The target is a type III secretion system effector protein from Pseudomonadota.

Target sequence: MDVDMDACVVINLAQDGFDSIGTHGLSSCVCICAKGKNPRGHDILGLLHYPGIQDAQDALSEIRDDMREEGVRKPDIFLVGGMISNQDELGSFEIERDLLALGHDFNIVGAKLHPSMSDRNGEENAINLVMTADGIYYYKSW

Starting minibinder sequence: NLSEITITTNKEDLSDEEKREMEELAKKFTRSLDGMTVSEVLIAIAGDDDLWDDLITLIKNFGVTIEIRPKRN

Predicted starting complex, target first:
């Protein structure tokens, strides 16, 4: 299951016909990942590709509430992002700072914070992410 | 329950002095956060201007990736 920018998707690995959830093009955006089990023991995965337009609390509330709709009362949250951009407009540092401040309220149990990266042509490299029941995996585009 | 903080750099062109500066700052940063859970680390970084500035310096000046995860048994 691929998640577009500013989209929030939650899947049930036992019922929805997907074994993974992922997104593409993480350079300055943050990926908010969620994981938990419903009362039947099904693995529930969520992913929000967060560009920082909405408030950090609203973004974390959206994915938490979508996970709760699927029966996960207290999802584990993971943050992955090109947190630091050479262009820090739109509050990219402030947005990441706001997310970290909510670590307890939203049960954030992991973070991977990395610099933005340029390729040989001066373009930022995108990082792609896939989450399974077993973990979060990163790889470069192309 | 307690956190593990991993610091790696993507920047290959650091001088020997810059590497020492990075390593000293990384040690200071990780020592300041010792004995905390992941959520406590995140809140401490967000709530302390000195830790925040150290984080920004590590990532922006030294090209560091910082990973914060639960410590394994």
């Amino acid at each position: 299951m691929d998640v577009d920018m500013d989209a929030c998707v939650v899947i049930n690995l036992a019922q929805d016909g997907f074994d993974s959830i992922g997104t593409h093009g993480l350079s300055s955006c943050v990926c908010i990942c969620a994981k938990g089990k419903n009362p039947r023991g099904h693995d529930i995965l969520g992913l929000l590709h967060y560009p920082g337009i909405q408030d950090a609390q609203d973004a974390l509330s959206e994915i938490r509430d979508d996970m709760r709709e699927e029966g996960v009362r207290k999802p584990d949250i993971f943050l992955v992002g090109g947190m630091i951009s050479n262009q820090d407009e739109l509050g990219s540092f402030e947005i990441e700072r706001d997310l970290l401040a909510l670590g307890h309220d939203f049960n954030i149990v992991g973070a991977k914070l990395h610099p933005s990266m340029s390729d040989r042509n001066g373009e930022e490299n995108a990082i792609n992410l896939v989450m399974t029941a077993d973990g979060i995996y990163y790889y470069k585009s192309w | 329950n307690l956190s593990e903080i991993t610091i790696t750099t993507n920047k290959e062109d650091l001088s020997d002095e810059e590497k020492r500066e990075m390593e000293e700052l990384a040690k200071k940063f990780t020592r300041s956060l010792d004995g905390m859970t992941v959520s406590e680390v995140l809140i401490a970084i967000a709530g302390d201007d000195d830790l925040w500035d150290d984080l920004i310096t590590l990532i922006k000046n030294f090209g560091v990736t910082i990973e914060i995860r639960p410590k394994r048994n």

All structures and binding outcomes here are computed predictions, not measurements.

## Variant 1: D48S

Q: The binder's Asp48 sits in a loop and only grazes the target's Arg97. What happens when it becomes serine?

A: The modelled interface improves, and this variant becomes the parent, the design on which further changes are made. Ser48 also just grazes Arg97. Elsewhere, binder Ile59 shifts from target Pro115 to His114, and binder Thr65 gains a hydrogen bond to the His114 backbone. The benefit may be indirect, through a small adjustment in how the binder sits.

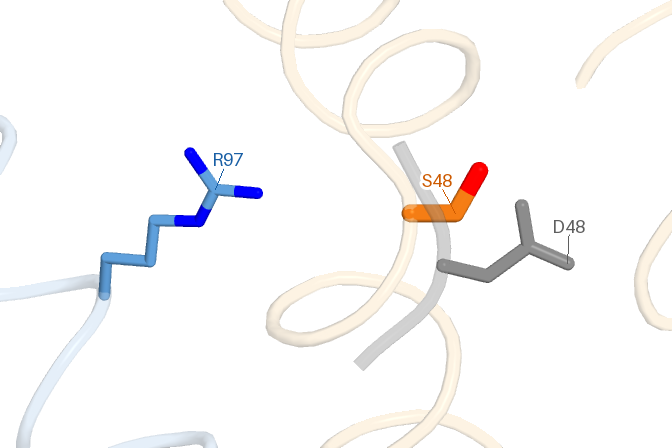
D48S beside target Arg97, with the old side chain in gray, the new one in orange and the target in blue. The close-ups each come from a single predicted structure, whose polar contacts are dashed; the text counts only contacts that most of the models share.

## Variant 2: I43V

Q: Ile43, in the binder's second helix, rests against target His104. How does the smaller valine compare?

A: Predicted binding is about the same, so the parent stays. Val43 touches target Gly103 and His104, while binder Ser39 gains hydrogen bonds to the backbones of target Gly103 and Ile108. Either branched side chain seems adequate here.

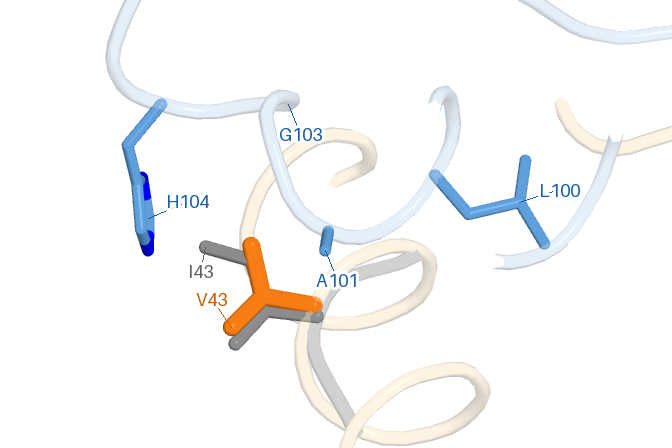
I43V with target Leu100, Ala101, Gly103 and His104.

## Variant 3: E67V

Q: Glu67, on the binder's second strand, lies against target Lys112. What does an uncharged valine do here?

A: Expected affinity hardly moves, and the change is not kept. Val67 still meets Lys112, which suggests that this contact does not need a negative charge.

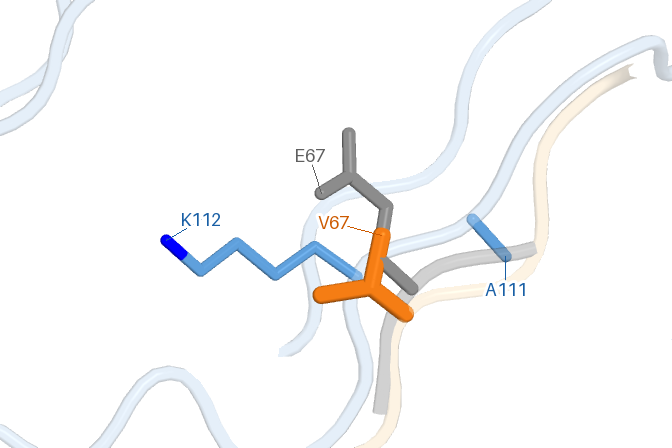
E67V with target Ala111 and Lys112.

## Variant 4: I7V, L42F, N73R

Q: Leu42, in the binder's second helix, contacts target Leu100 and Ile108. Binder Ile7 and Asn73 have no steady partners on the target. What follows from L42F together with I7V and N73R?

A: The variant is predicted to bind worse and is dropped. Phe42 keeps leucine's partners and adds target Gly110 and Ala111, but binder Ile45 loses its packing with target Leu100, and binder Ala46 with target Arg97. The rigid ring may nudge the helix out of place, although the other changes could contribute.

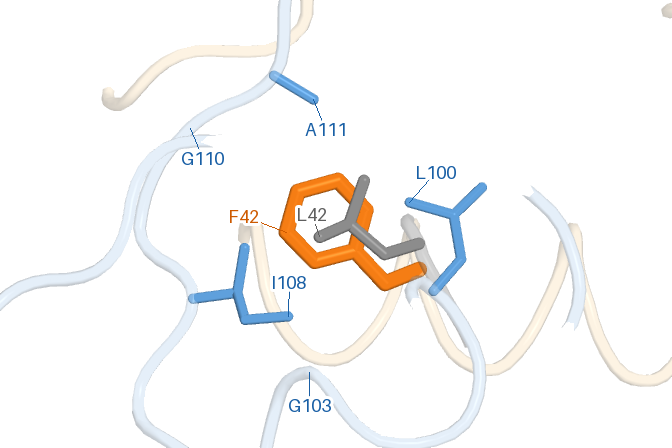
L42F among target Leu100, Ile108, Gly110 and Ala111.

## Variant 5: I45M

Q: Ile45, also in the binder's second helix, leans on target Leu100. How does methionine fare in its place?

A: This change is expected to reduce affinity, so Ile45 stays. Met45 only brushes target Leu100 and Leu113. Binder Ile59 slips from target His114 back to Pro115, binder Thr65 loses its hydrogen bond, and binder Asn10 leaves target Met117. Isoleucine's compact, branched shape probably helps seat the binder.

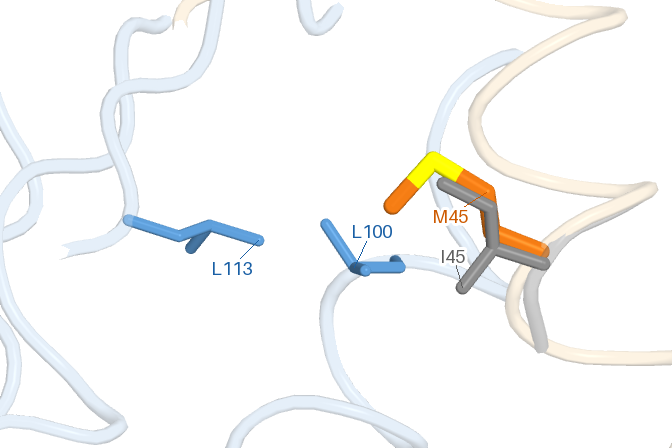
I45M with target Leu100 and Leu113.

## Variant 6: L42A, W52N, I59E

Q: Binder Leu42 touches target Leu100 and Ile108. In the binder's third helix, Trp52 covers target Phe93, Glu96 and Arg97, and Ile59 meets target Met83 and His114. What if they become alanine, asparagine and glutamate, respectively?

A: The predicted loss is large, and the parent is retained. The variant cannot be placed reliably on the target, so its contacts are unknown. All three changes remove nonpolar surface from the interface, a likely cause that cannot be pinned on any one of them.

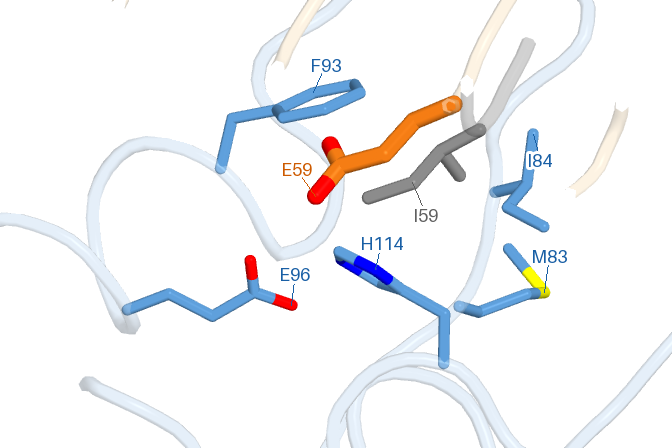
I59E with target Met83, Ile84, Phe93, Glu96 and His114.

## Variant 7: W52E, I56M, T65Y

Q: Binder Trp52 and Ile56 share target Phe93, with Trp52 also reaching Glu96 and Arg97. On the binder's second strand, Thr65 touches target Lys112, His114 and Pro115 and hydrogen-bonds to the His114 backbone. What do W52E, I56M and T65Y do together?

A: The modelled interface deteriorates sharply, and none is kept. Glu52 still touches Phe93 and forms a salt bridge with Arg97, while binder Asp49 and Ala46 lose their hold on that arginine. Met56 adds target Ile84, and Tyr65 keeps threonine's neighbors without its hydrogen bond. Losing the tryptophan ring and these polar links plausibly outweighs the new salt bridge.

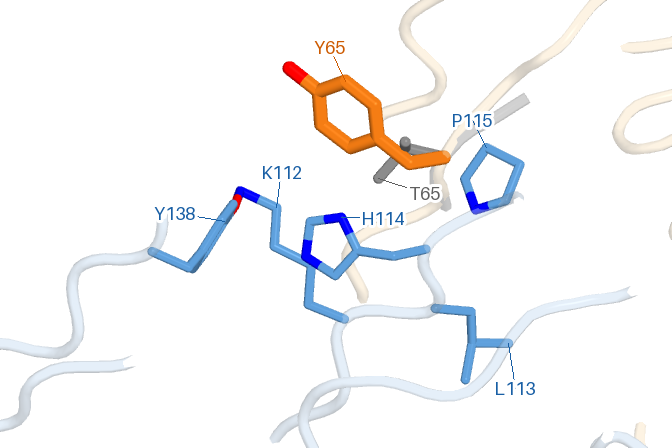
T65Y with target Lys112, Leu113, His114 and Pro115.

## Variant 8: L42I, I45L, V64I

Q: Binder Leu42 contacts target Leu100 and Ile108, binder Ile45 shares Leu100, and Val64, on the binder's second strand, skims target Leu113 and His114. What comes of swapping isomers at 42 and 45 and adding V64I?

A: Binding is predicted to be far worse, so the parent stands. Ile42 keeps the same partners, Leu45 leaves Leu100 and only grazes target Arg97, and Ile64 remains peripheral. Binder Ser39 and Ala46 lose their packing with target His104 and Arg97, respectively. Where a side chain branches may govern how the second helix fits, though no change is isolated here.

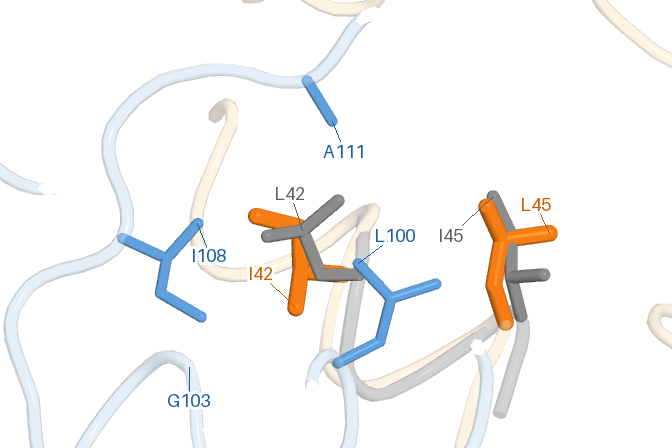
L42I and I45L with target Leu100, Gly103, Ile108 and Ala111.

## Variant 9: T6R, L42Q, T57S

Q: Binder Thr6 and Thr57 make no lasting target contact, whereas Leu42 sits against target Leu100 and Ile108. How does L42Q fare alongside T6R and T57S?

A: The combination is expected to reduce affinity greatly and is discarded. No dependable model of the complex emerges. A polar amide facing two nonpolar target side chains is one suspect, but the other changes might affect the binder's own fold.

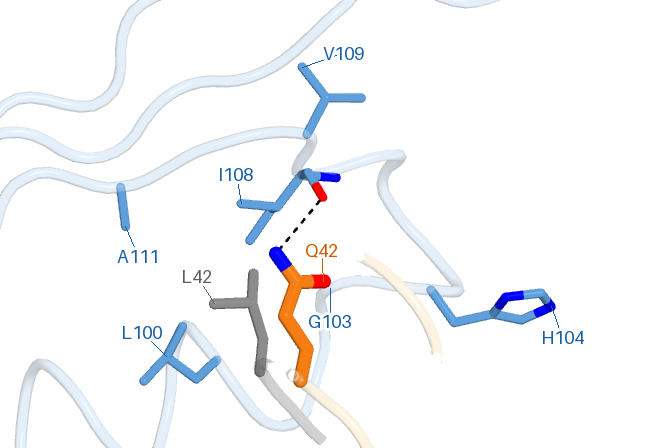
L42Q with target Leu100, His104, Ile108 and Val109.

## Variant 10: E12D, I43V, R69Q

Q: Glu12, in a binder loop, forms a salt bridge with target Arg120. Binder Ile43 touches target His104, and binder Arg69 brushes target Val109. What is the effect of E12D, I43V and R69Q?

A: The prediction is essentially level with the parent, which stays. The shorter Asp12 loses the salt bridge, Val43 moves to target Gly103, and Gln69 remains marginal. Binder Ser39 again gains hydrogen bonds to the target backbone. Either the salt bridge matters little or these bonds offset its loss.

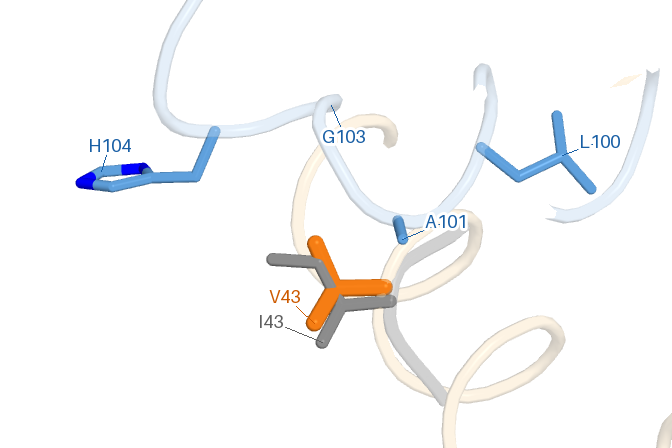
I43V near target Leu100, Ala101, Gly103 and His104.

## Variant 11: R69Q

Q: Arg69, on the binder's second strand, makes only glancing contact with target Val109. What does R69Q do alone?

A: There is no clear predicted gain or loss, and Arg69 stays. Gln69 touches Val109 just as lightly, so this side chain probably contributes little.

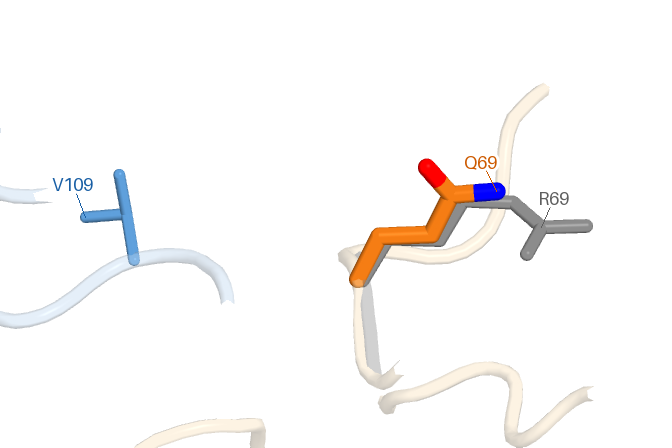
R69Q beside target Val109.

## Variant 12: E12D, L42Q, S48D

Q: Binder Glu12 pairs with target Arg120, binder Leu42 meets target Leu100 and Ile108, and binder Ser48 grazes target Arg97. What happens with glutamine at 42 and aspartate at both 12 and 48?

A: The modelled interface deteriorates, and the changes are dropped. Asp12 keeps the salt bridge this time, and Asp48 still grazes Arg97. Gln42 retains leucine's partners and hydrogen-bonds to the Ile108 backbone, but binder Ile45 and Ala46 lose packing with Leu100 and Arg97, respectively. Both polarity at 42 and the reversal of the favorable D48S may contribute.

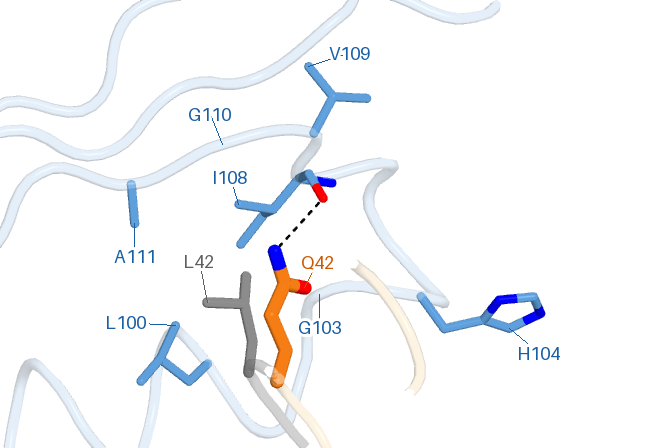
L42Q among target Leu100, Ile108, Gly110 and Ala111.

## Variant 13: L42M, G47K, L55Y

Q: Binder Leu42 lies against target Leu100 and Ile108, and Gly47, in the same helix, scarcely reaches target Arg97. Leu55, in the binder's third helix, has no steady target contact. How do L42M, G47K and L55Y fare?

A: This variant is predicted to bind better and becomes the parent. Met42 keeps leucine's partners and adds target Gly110, while Lys47 only skims target Ala101. Tyr55 settles against target Phe93 and Leu113 and hydrogen-bonds to Glu96. Binder Ile45 loses its Leu100 contact, so that contact appears dispensable here. Flexible, unbranched methionine may fit where other shapes do not, and tyrosine offers both a ring and a hydroxyl, but the gain belongs to the three changes together.

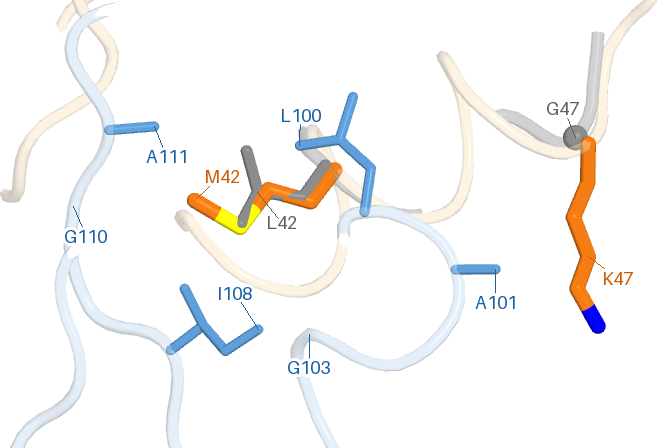
L42M and G47K with target Leu100, Ala101, Ile108 and Gly110.

## Variant 14: V64I

Q: Binder Val64 lightly touches target Leu113 and His114. What does the extra carbon of isoleucine do?

A: Predicted affinity is about unchanged, and the parent stays. Ile64 makes the same faint contacts. This hints that the loss in variant 8 comes from positions 42 or 45, although the parent differs.

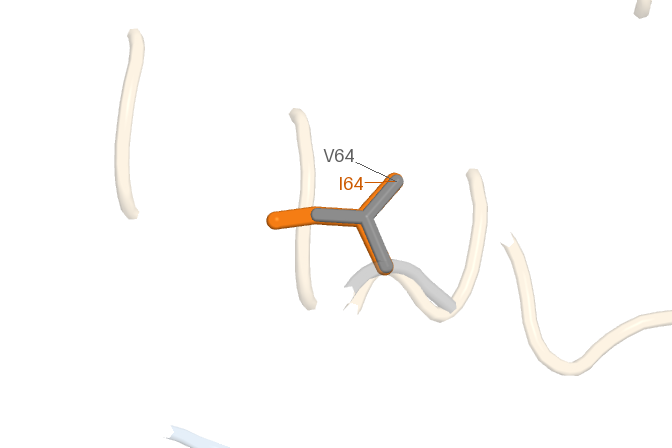
V64I, with no target residue near enough to be drawn.

## Variant 15: N10R, V38I, Y55D

Q: Asn10, in a binder loop, touches target Met117, and Val38, in the binder's second helix, touches target Val109. Binder Tyr55 engages target Phe93, Leu113 and Glu96. What results from N10R, V38I and Y55D?

A: A large predicted loss rules the variant out, and its position on the target is uncertain. Asp55 removes the ring and would put a negative charge near Glu96. That is a plausible cause, though the larger residues at 10 and 38 could also interfere.

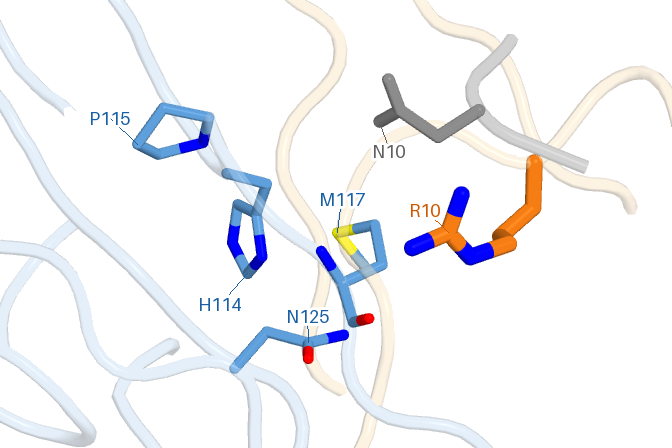
N10R, with the variant laid onto the parent's pose, near target His114, Pro115, Met117 and Asn125.

## Variant 16: K60L, E67Q, I68W

Q: Lys60, in the binder's third helix, rests on target Phe93. Binder Glu67 forms a salt bridge with target Lys112, and binder Ile68 pairs backbone to backbone with target Ala111. What do K60L, E67Q and I68W bring?

A: They are expected to reduce affinity substantially and are not kept. Leu60 adds target Ile84, and Gln67 touches Lys112 without the salt bridge. Trp68 keeps the backbone bond and reaches target Leu100, Ala111 and Leu113, while binder Tyr55 loses Leu113. Since E67V is tolerated in an earlier parent, crowding by tryptophan seems a likelier cause than the lost charge.

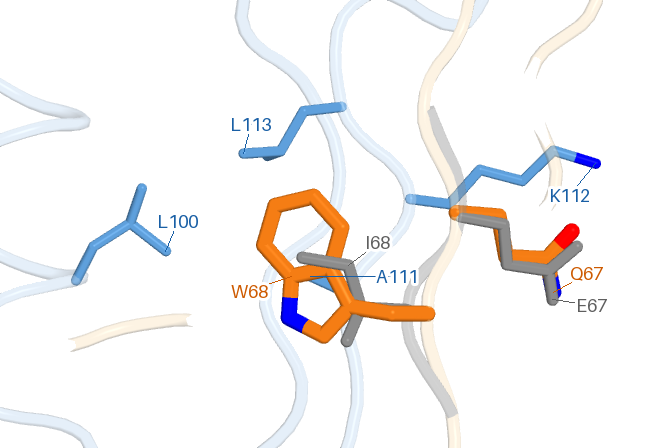
I68W and E67Q with target Leu100, Ala111, Lys112 and Leu113.

## Variant 17: T6R, K47D, I59M

Q: Binder Thr6 has no steady target partner, binder Lys47 skims target Ala101, and binder Ile59 nestles among target Ile84, Phe93 and His114. How does the design respond to T6R, K47D and I59M?

A: It is predicted to bind far worse, so the parent remains. Arg6 and Asp47 make no steady contact, and Met59 keeps isoleucine's partners. Binder Tyr55 trades Phe93 for His114, and binder Ala46 loses its packing with target Arg97. The helices may shift, but the contacts do not explain so large a loss.

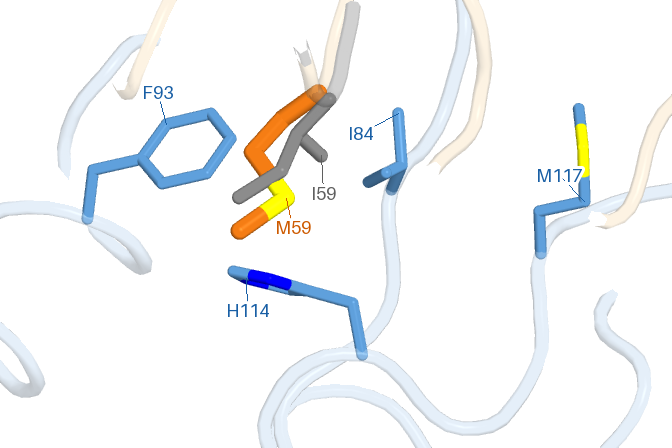
I59M with target Ile84, Phe93, His114 and Met117.

## Variant 18: D49S, I56V, K60R

Q: In the binder's third helix, Asp49 forms a salt bridge with target Arg97, while Ile56 and Lys60 touch target Phe93. What happens with D49S, I56V and K60R?

A: Predicted binding stays about level, and the parent is kept. Ser49 loses the salt bridge, Val56 still meets Phe93, and Arg60 touches both Phe93 and target Ile84. The bridge may be dispensable, or the added contact may compensate.

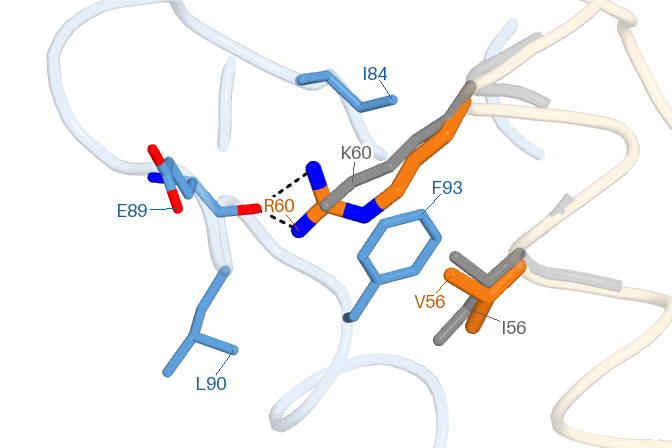
K60R and I56V with target Ile84, Glu89, Leu90 and Phe93.

## What the predictions favor

The best design is variant 13, which carries L42M, G47K, D48S and L55Y and is predicted to bind far better than the starting design.

Final sequence: NLSEITITTNKEDLSDEEKREMEELAKKFTRSLDGMTVSEVMIAIAKSDDLWDDYITLIKNFGVTIEIRPKRN

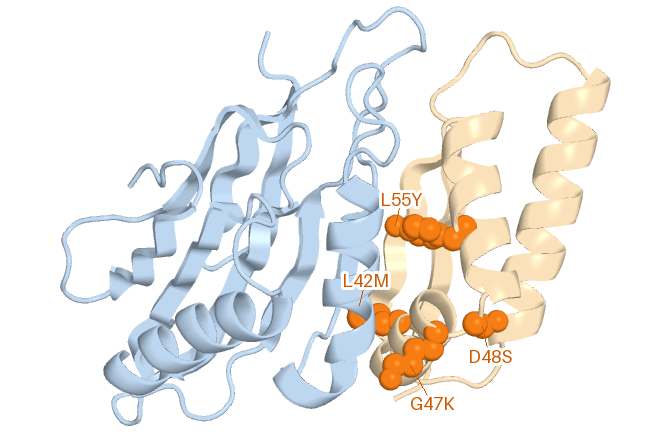
The whole final complex, with the target in pale blue, the binder in pale orange and side chains that differ from the start as orange spheres.

The predictions favor a binder that pairs a strand with the target and covers the neighboring nonpolar surface with two helices. On the strand, binder Ile66 and Ile68 make backbone hydrogen bonds with target Leu113 and Ala111, and the small, polar Thr65 bonds to the backbone of target His114.

In the binder's second helix, the favored residues around target Leu100 are methionine or leucine at 42, isoleucine at 45 and the small Ala46, whose backbone bonds to target Arg97. Serine is preferred to aspartate at loop position 48. In the third helix, aromatic Trp52 and Tyr55 and branched Ile56 and Ile59 surround target Phe93, with Tyr55 also bonding to target Glu96.

Binder positions 43, 64, 67 and 69 tolerate the single changes tried, and the salt bridges from 12, 49 and 67 each appear expendable. The predictions disfavor methionine at 45. They also argue against alanine, glutamine, isoleucine or phenylalanine at 42, small polar or acidic residues at 52, 55 and 59, and bulky rings at 65 and 68, though these warnings rest on combined changes. Overall, they favor nonpolar side chains of the right shape over simply adding contacts.